Biochemist: The target is the ArnR1-like winged helix-turn-helix domain-containing protein from Nitrososphaera viennensis.

Target sequence: MFHSSDAMSSPETRIGYLARVMKVLIENDGITVTNLAMLSRTNHKRCNVLLARLEQRGFVKIRTKGKRRYVILTERGTTFARRVVEVSQLQFWLCA

Starting nanobody, numbered sequentially: QVQLVESGGGLVQAGGTLKLSCAASGSISGFHRMAWYRQAPGKQRELVASIFLSGATIYADSVKGRFTISKDNAENTLYLRMNSLKPEDTAVYYCKAIRDAGDLFYAYWGQGTQVTVSS

Here is the predicted structure of the unmutated complex.
């Protein structure tokens, strides 16, 4: 009723989504949450859920300046992000 | 408030080497990240390399194995050593630094230095 978890819980959809967000973060130093969501082709709600999980694990820092929220990859988060993107590319090659 | 000034650009033949410097007017020892970006005429500015406070580095695929980013905290200077230069490396190169001071976040940009690689 509030949301169907079937489409949101797809393993392929989760991995692809994570990789899109990680790639944007690697390439865009200090991006706003709005621009991150736009370039990752997602919405604010879904993006904020992921960001909260990443922040809790020390992969990103979220900084507020005025009305804007900015996302900074930590060193740990950068290592993680590179691995995710690499795994996503390998999965593509295996399944093509 | 920190000023960043790039130097070391110039004209070089393909296959050549340049070393860019980015001198900071203050301490760089606390910067979360420093980086080199470049912008060729008519193109968007792109990341070339980043270095974190710890010394960990990231490189764009197009420059891996040819470029080396480094910093010297004692001299408050960021470097980019560029080997095996190609005409497609021709661009204005910019220094960027991010300071993350808890609730405050600052981004600083230099004015750029021109690198021209002739065939």
């Amino acid at each position: 009723m509030f949301h169907s978890s079937d489409a949101m819980s797809s393993p392929e959809t989760r991995i692809g989504y994570l990789a899109r967000v990680m790639k944007v973060l690697i390439e865009n130093d200090g991006i706003t949450v709005t621009n991150l969501a736009m370039l990752s082709r997602t919405n604010h709600k879904r993006c904020n859920v992921l960001l909260a999980r990443l922040e809790q694990r020390g992969f990103v820092k979220i900084r507020t300046k005025g009305k804007r929220r900015y996302v900074i990859l930590t060193e740990r988060g950068t290592t993680f992000a590179r691995r995710v993107v690499e795994v996503s590319q390998l999965q593509f090659w295996l399944c093509a | 408030q920190v000023q960043l000034v790039e130097s070391g650009g110039g004209l070089v033949q393909a296959g050549g080497t340049l070393k860019l410097s980015c001198a900071a007017s203050g301490s760089i020892s606390g910067f979360h990240r420093m980086a080199w970006y470049r912008q060729a005429p008519g193109k968007q500015r792109e990341l070339v390399a980043s270095i974190f406070l710890s010394g960990a580095t990231i490189y764009a695929d197009s420059v891996k194995g040819r470029f080396t980013i480094s910093k010297d905290n004692a001299e408050n200077t960021l470097y980019l050593r560029m080997n095996s230069l190609k005409p497609e490396d021709t661009a204005v190169y910019y220094c960027k630094a991010i300071r993350d001071a808890g609730d405050l976040f600052y981004a600083y940009w230099g004015q750029g230095t021109q690198v021209t690689v002739s065939s």

Structural biologist: Every structure and effect here is a computed prediction, with no binding measurements behind it.

Biochemist: The first mutant takes the binder's Arg33 to Gln, Tyr59 to Thr, Asp100 to His and Phe105 to Ile. What do the originals touch?

Structural biologist: Arg33 in CDR1 forms a salt bridge with the target's Asp29, and Tyr59 in CDR2 grazes its Arg82. In CDR3, Asp100 pairs with the target's Lys61 and Arg63, while Phe105 lies against its Arg63, Tyr70 and Ile72. The predicted effect is strongly negative. No reliable pose emerges, and the blame cannot be divided.

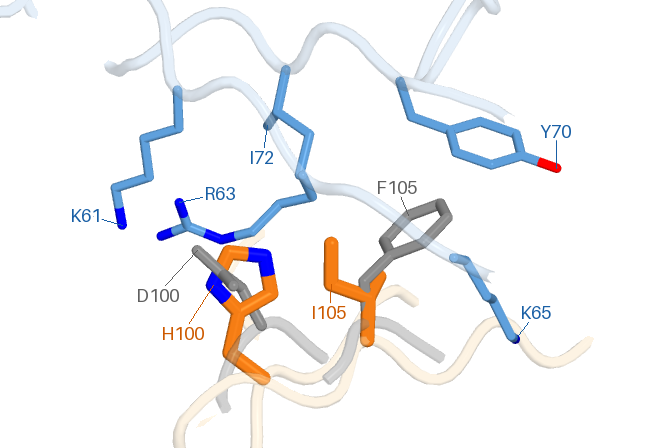
Phe105 to Ile and Asp100 to His near target Lys61, Arg63 and Tyr70, with old side chains gray, new ones orange and target residues blue. Only one of the repeated predictions is pictured each time, with dashes for its possible hydrogen bonds; only those that persist from model to model count as bonds in the text.

Biochemist: With the start still our template, what about Tyr59 to Gly and Asp100 to Asn?

Structural biologist: Those are the light Arg82 contact and the acid facing Lys61 and Arg63. The modelled interaction gets weaker, and the placement is uncertain. Asn keeps the shape without the charge, a plausible cause, though glycine may contribute.

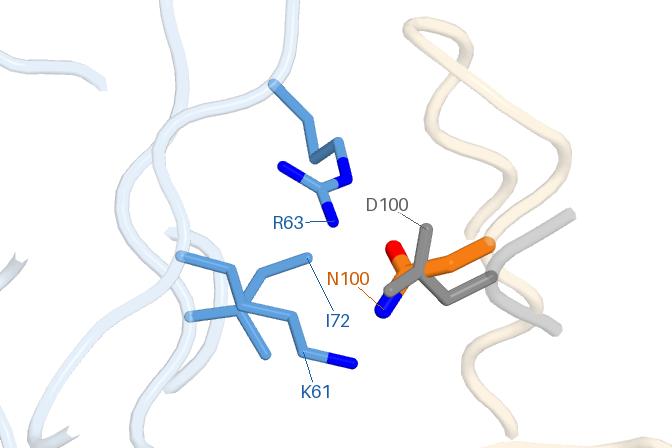
Asp100 to Asn beside target Lys61, Arg63 and Ile72.

Biochemist: And Thr57 to Tyr alone?

Structural biologist: This CDR2 threonine only brushes the target's Arg82. The mutation is predicted to be harmless. Tyrosine finds no lasting contact, so the template stays.

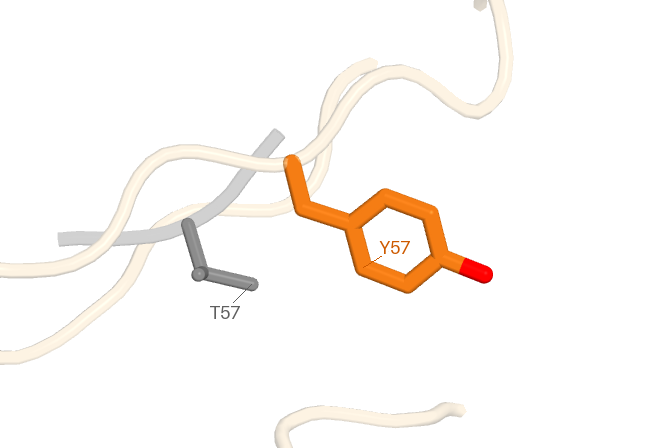
Thr57 to Tyr, with no target residue near enough to draw.

Biochemist: Next come Ala56 to Phe, Lys96 to Leu, Asp100 to Ser and Asp103 to Glu.

Structural biologist: Besides Asp100's salt bridges, Ala56 rests on the target's Glu75, Lys96 hydrogen-bonds to its Asp29 backbone, and Asp103 skims its Thr64. The set is predicted to be very harmful. There is no dependable pose, perhaps because leucine and serine remove two charged attachments together.

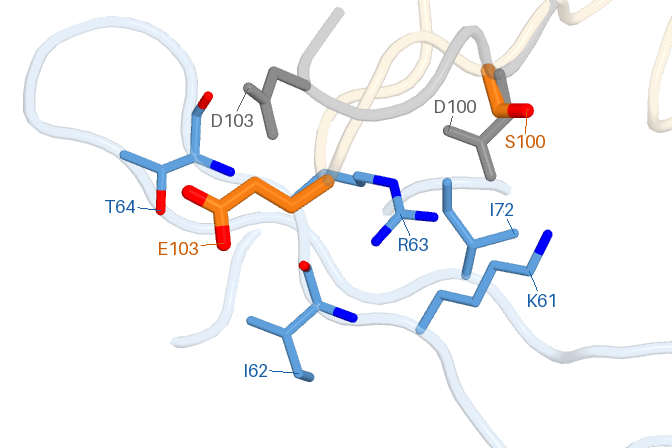
Asp103 to Glu and Asp100 to Ser near target Lys61, Arg63 and Thr64.

Biochemist: What about Arg33 to Ile with Ile98 to Pro?

Structural biologist: Both originals sit against the target's Asp29, Ile98 reaching from CDR3. The modelled interaction gets much weaker, with no settled pose. Proline might distort the loop, but its effect isn't isolated.

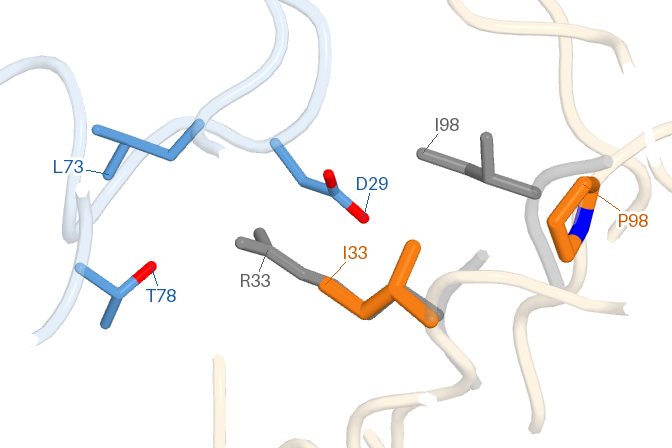
Arg33 to Ile and Ile98 to Pro near target Asp29, Leu73 and Thr78.

Biochemist: Suppose we take Phe52 to Trp, Ser54 to Val, Lys96 to Arg and Phe105 to Arg.

Structural biologist: In CDR2, Phe52 covers the target's Thr74, Glu75 and Thr78, and Ser54 hydrogen-bonds to Glu75. Lys96 holds the Asp29 backbone, and Phe105 the patch around Tyr70. The predicted effect is heavily negative, and the pose is unreliable. Valine lacks serine's hydroxyl, and an arginine at 105 could repel the target's Arg63 and Lys65.

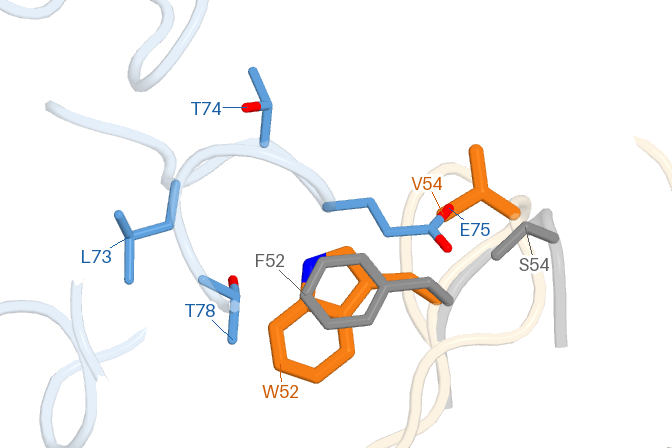
Phe52 to Trp and Ser54 to Val beside target Thr74, Glu75 and Thr78.

Biochemist: How about Phe52 to Trp with Asp100 to Asn?

Structural biologist: That alters the ring over Glu75 and Thr78 and the acid at Lys61 and Arg63. The pair is predicted to be harmful. No pose is convincing; the lost charge is again a suspect, though tryptophan isn't cleared.

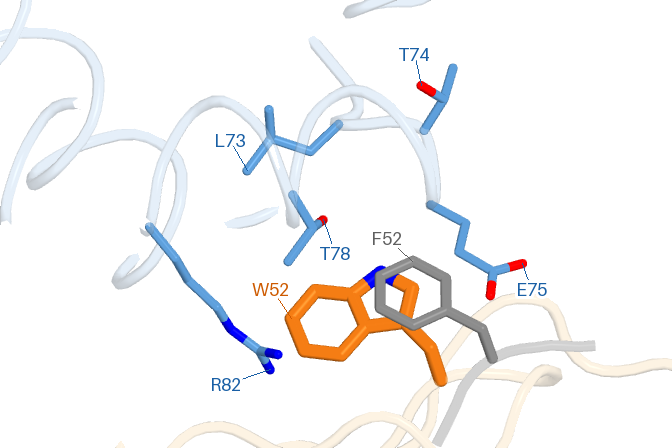
Phe52 to Trp near target Thr74, Glu75 and Thr78.

Biochemist: And Asp100 to Gln by itself?

Structural biologist: Only the partner of Lys61 and Arg63 changes. The modelled interaction gets far weaker, without a trustworthy pose. This isolates position 100: a longer, neutral amide apparently cannot replace a carboxylate facing two positive side chains.

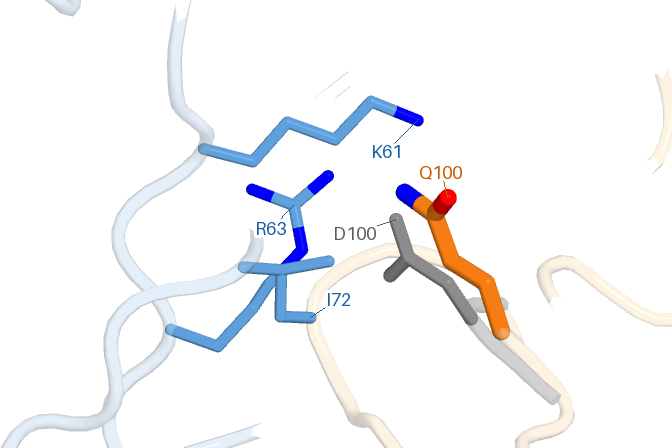
Asp100 to Gln beside target Lys61, Arg63 and Ile72.

Biochemist: Now Thr57 to Ile, Ile58 to Leu, Asp100 to Asn and Phe105 to Leu.

Structural biologist: Thr57 brushes Arg82, Ile58 leans on the target's Thr78, and the other two share its Arg63. The predicted effect is sharply negative. The binder has no clear placement, consistent with needing Asp100's charge, although the other mutations may add to the damage.

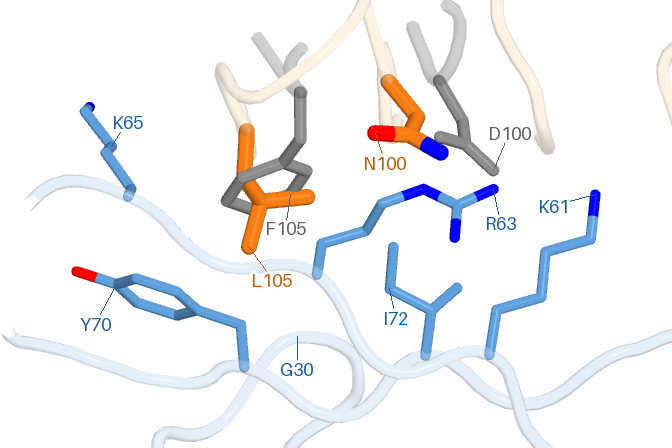
Phe105 to Leu and Asp100 to Asn near target Lys61, Arg63 and Tyr70.

Biochemist: What of Thr57 to Pro, Tyr59 to Trp, Ile98 to Arg and Phe105 to Leu?

Structural biologist: The first two graze Arg82, Ile98 meets Asp29, and Phe105 covers Arg63, Tyr70 and Ile72. The predicted effect is neutral, so the template stands. Pro57 and Trp59 make no stable contact. Arg98 forms a salt bridge with Asp29 and touches Ile72, as does the binder's Leu104, while Leu105 rests on Lys65. However, the binder's His32 lets go of the target's Ile72 and Leu73, and Asp100 loses its bridge to Arg63. Gains and losses seem to cancel.

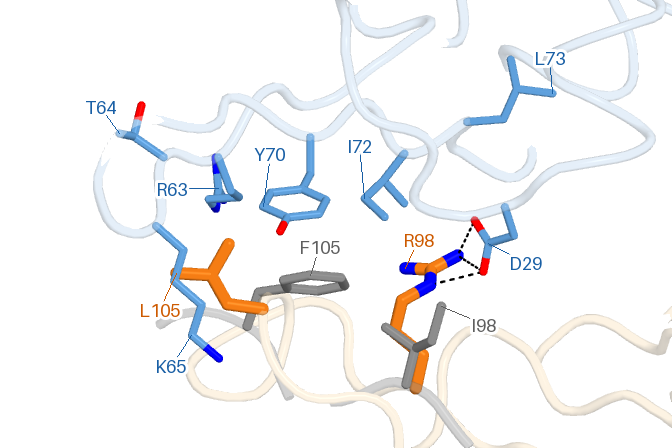
Phe105 to Leu and Ile98 to Arg near target Asp29, Lys65 and Ile72.

Biochemist: Then Ile98 to Val with Phe105 to Asn?

Structural biologist: These touch Asp29 and the Tyr70 patch, respectively. The modelled interaction gets weaker and the pose becomes doubtful. Both side chains shrink and one turns polar, probably sacrificing nonpolar packing.

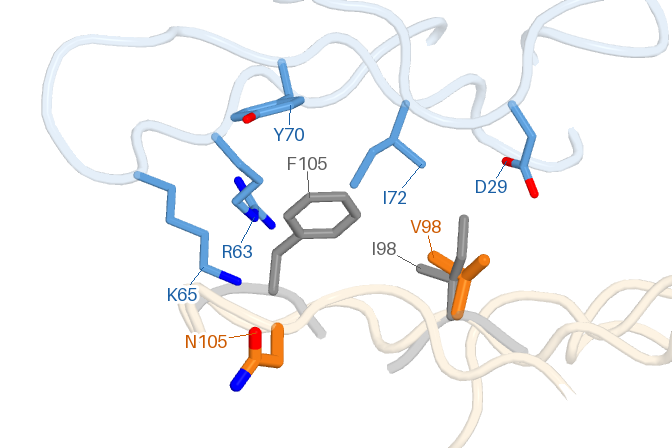
Phe105 to Asn and Ile98 to Val near target Asp29, Tyr70 and Ile72.

Biochemist: And Arg33 to Tyr with Asp100 to Tyr?

Structural biologist: The originals make the salt bridges to Asp29, Lys61 and Arg63. This mutant is predicted to be very harmful, with no credible pose. Losing Asp100 could be enough to explain it, so we learn little about position 33.

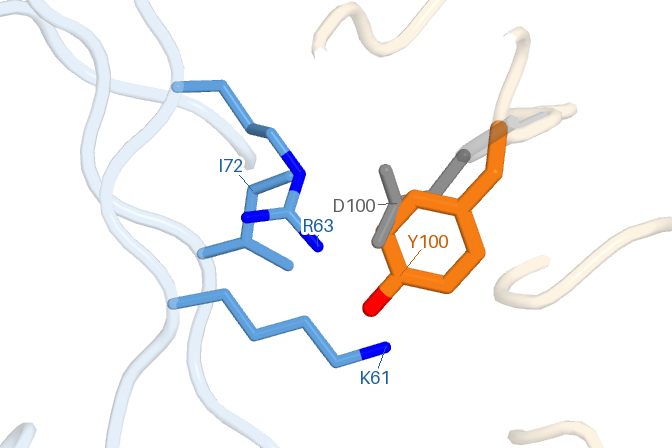
Asp100 to Tyr beside target Lys61, Arg63 and Ile72.

Biochemist: What does Gly102 to Leu do?

Structural biologist: This CDR3 glycine just skims the target's Arg63. The modelled interaction is essentially unchanged. Leucine gains no steady partner, and we keep the template.

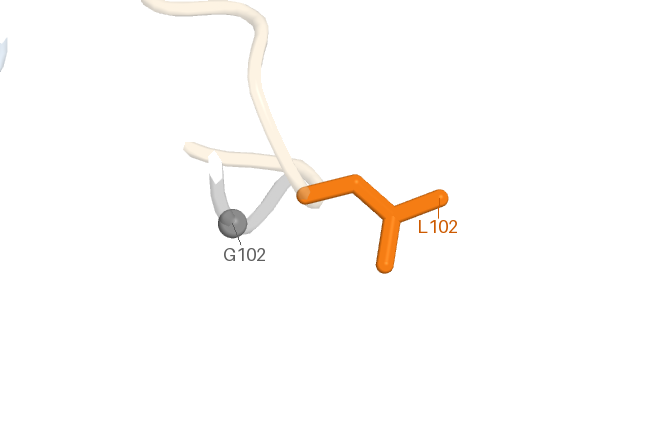
Gly102 to Leu, with no target residue close enough to show.

Biochemist: How about Ser54 to Arg with Phe105 to Gln?

Structural biologist: Ser54 hydrogen-bonds to Glu75, and Phe105 covers the Tyr70 patch. The predicted effect is negative. The pose is uncertain, even though arginine could in principle pair with Glu75. A polar residue at 105 is again a possible cause.

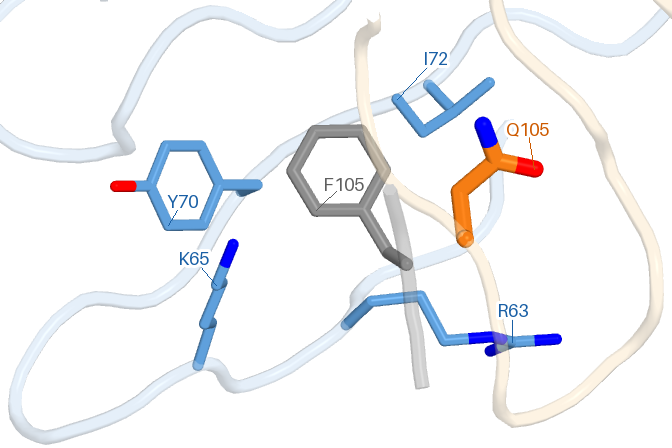
Phe105 to Gln near target Arg63, Lys65, Tyr70 and Ile72.

Biochemist: Next, Arg33 to Ser and Ala107 to Val.

Structural biologist: Arg33 pairs with Asp29, while Ala107 in CDR3 has no regular partner. The modelled interaction gets much stronger, and this becomes the template. Ser33 makes no steady contact, but Val107 meets the target's Gly30. The binder's framework also engages: Tyr37 against the target's Glu27, Leu47 against Ile26, and Asp61 in a salt bridge with Arg82. Removing the long arginine may let that face settle closer, though neither mutation is tested alone.

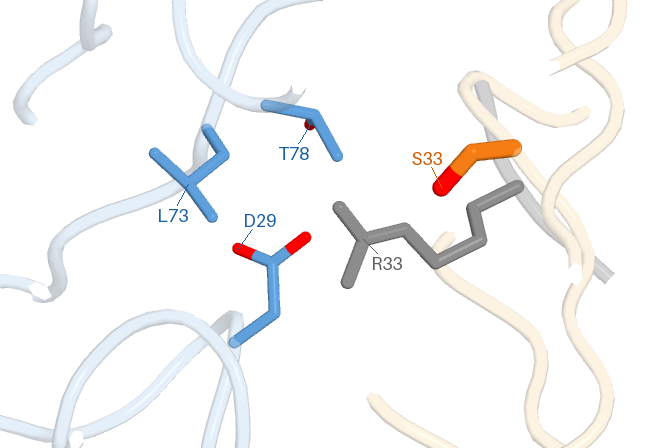
Arg33 to Ser near target Asp29, Leu73 and Thr78.

Biochemist: On that template, what about Ala56 to Leu?

Structural biologist: The alanine rests on Glu75, in a target helix. This mutation is predicted to be helpful and is carried forward. Leucine also reaches Thr78, probably covering the helix better. Ser54 adds a backbone hydrogen bond to Glu75, Tyr37 bonds to the Glu27 backbone, and Leu47 reaches Glu27, although the binder's Tyr59 and Asp61 lose their bonds to Arg82.

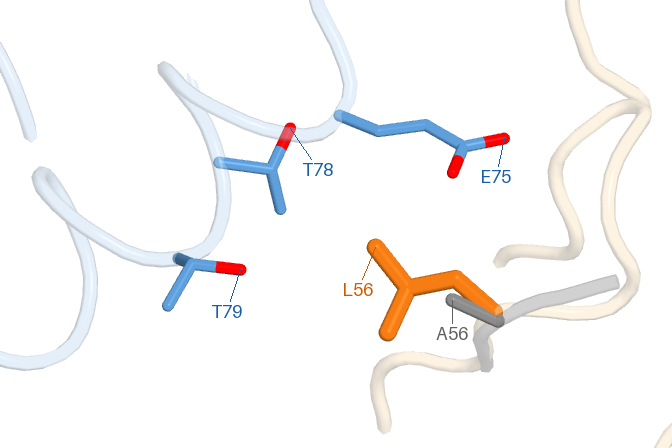
Ala56 to Leu beside target Glu75, Thr78 and Thr79.

Biochemist: Now Ser29 to Ala, Phe52 to Trp, Leu53 to Arg and Ser54 to Gly.

Structural biologist: The binder's Ser29 has no stable contact, Phe52 lies on Glu75 and Thr78, Leu53 grazes Glu75, and Ser54 bonds to it through backbone and side chain. The set is predicted to be harmless, leaving the template in place. Trp52 adds a hydrogen bond to the target's Leu73 backbone, and Ser33 one to Asp29. Gly54 keeps only its backbone bond and Tyr37 packs less against Glu27, which may offset those gains.

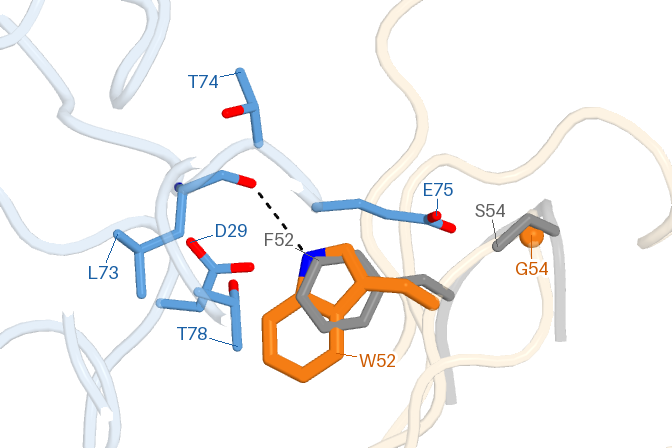
Phe52 to Trp and Ser54 to Gly near target Leu73, Glu75 and Thr78.

Biochemist: And Phe52 to Leu, Leu53 to Arg, Ile58 to Val and Tyr106 to Gly?

Structural biologist: Phe52 and Leu53 sit as before, Ile58 now contacts the target's Ile26, Thr78 and Arg82, and Tyr106 in CDR3 leans on its Lys65. The predicted effect is positive, so all four stay. Leu52 keeps Glu75, Arg53, Val58 and Gly106 touch only lightly, and Phe105 now packs against Lys65. With contacts mostly shrinking, they don't readily explain the gain.

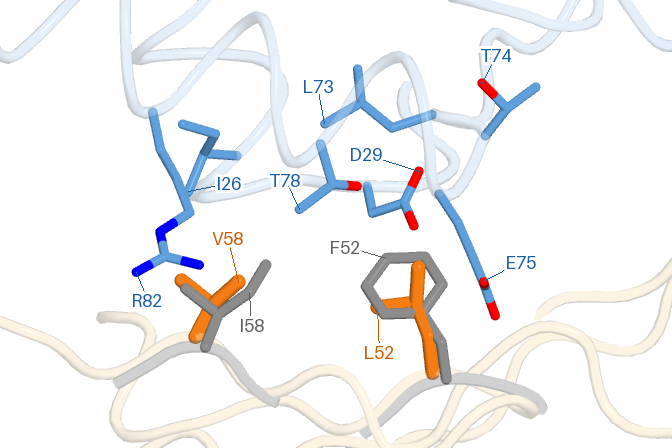
Phe52 to Leu and Ile58 to Val near target Ile26, Glu75, Thr78 and Arg82.

Biochemist: Which design comes out best overall?

Structural biologist: That one, with a confidently modelled interface and a much stronger predicted interaction than the start. It carries Ser33, Leu52, Arg53, Leu56, Val58, Gly106 and Val107.

Final sequence: QVQLVESGGGLVQAGGTLKLSCAASGSISGFHSMAWYRQAPGKQRELVASILRSGLTVYADSVKGRFTISKDNAENTLYLRMNSLKPEDTAVYYCKAIRDAGDLFGVYWGQGTQVTVSS

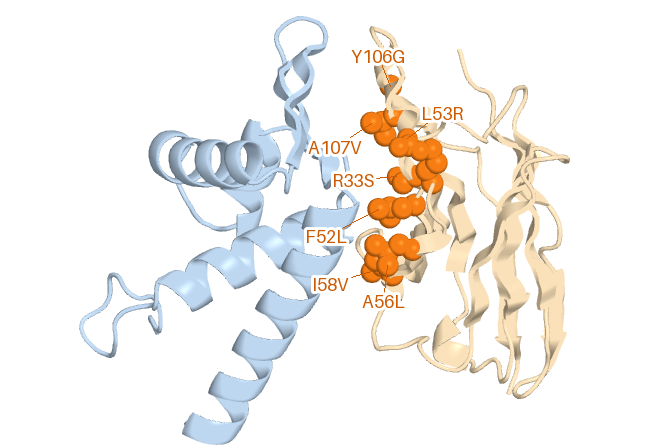
The final complex, with target pale blue, binder pale orange and side chains that differ from the start as orange spheres.

Biochemist: So what does this target want from a binder?

Structural biologist: The predictions favor Asp100 facing the target's Lys61 and Arg63, and a hydrophobic side chain at 105, such as phenylalanine, over its Tyr70 and Ile72. Leucines at 52 and 56 suit the helix bearing Glu75 and Thr78, with Ser54 hydrogen-bonding alongside. His32, Lys96 and Ile98 gather around the target's Asp29. Framework Tyr37 and Leu47 cover its Ile26 and Glu27, contacts that appear when Ser33 and Val107 arrive together.

Above all, the predictions argue against neutralizing Asp100. Polar residues at 105 also look unfavorable, though only tested in combinations, and extra bulk at 57 or 102 brings no predicted gain.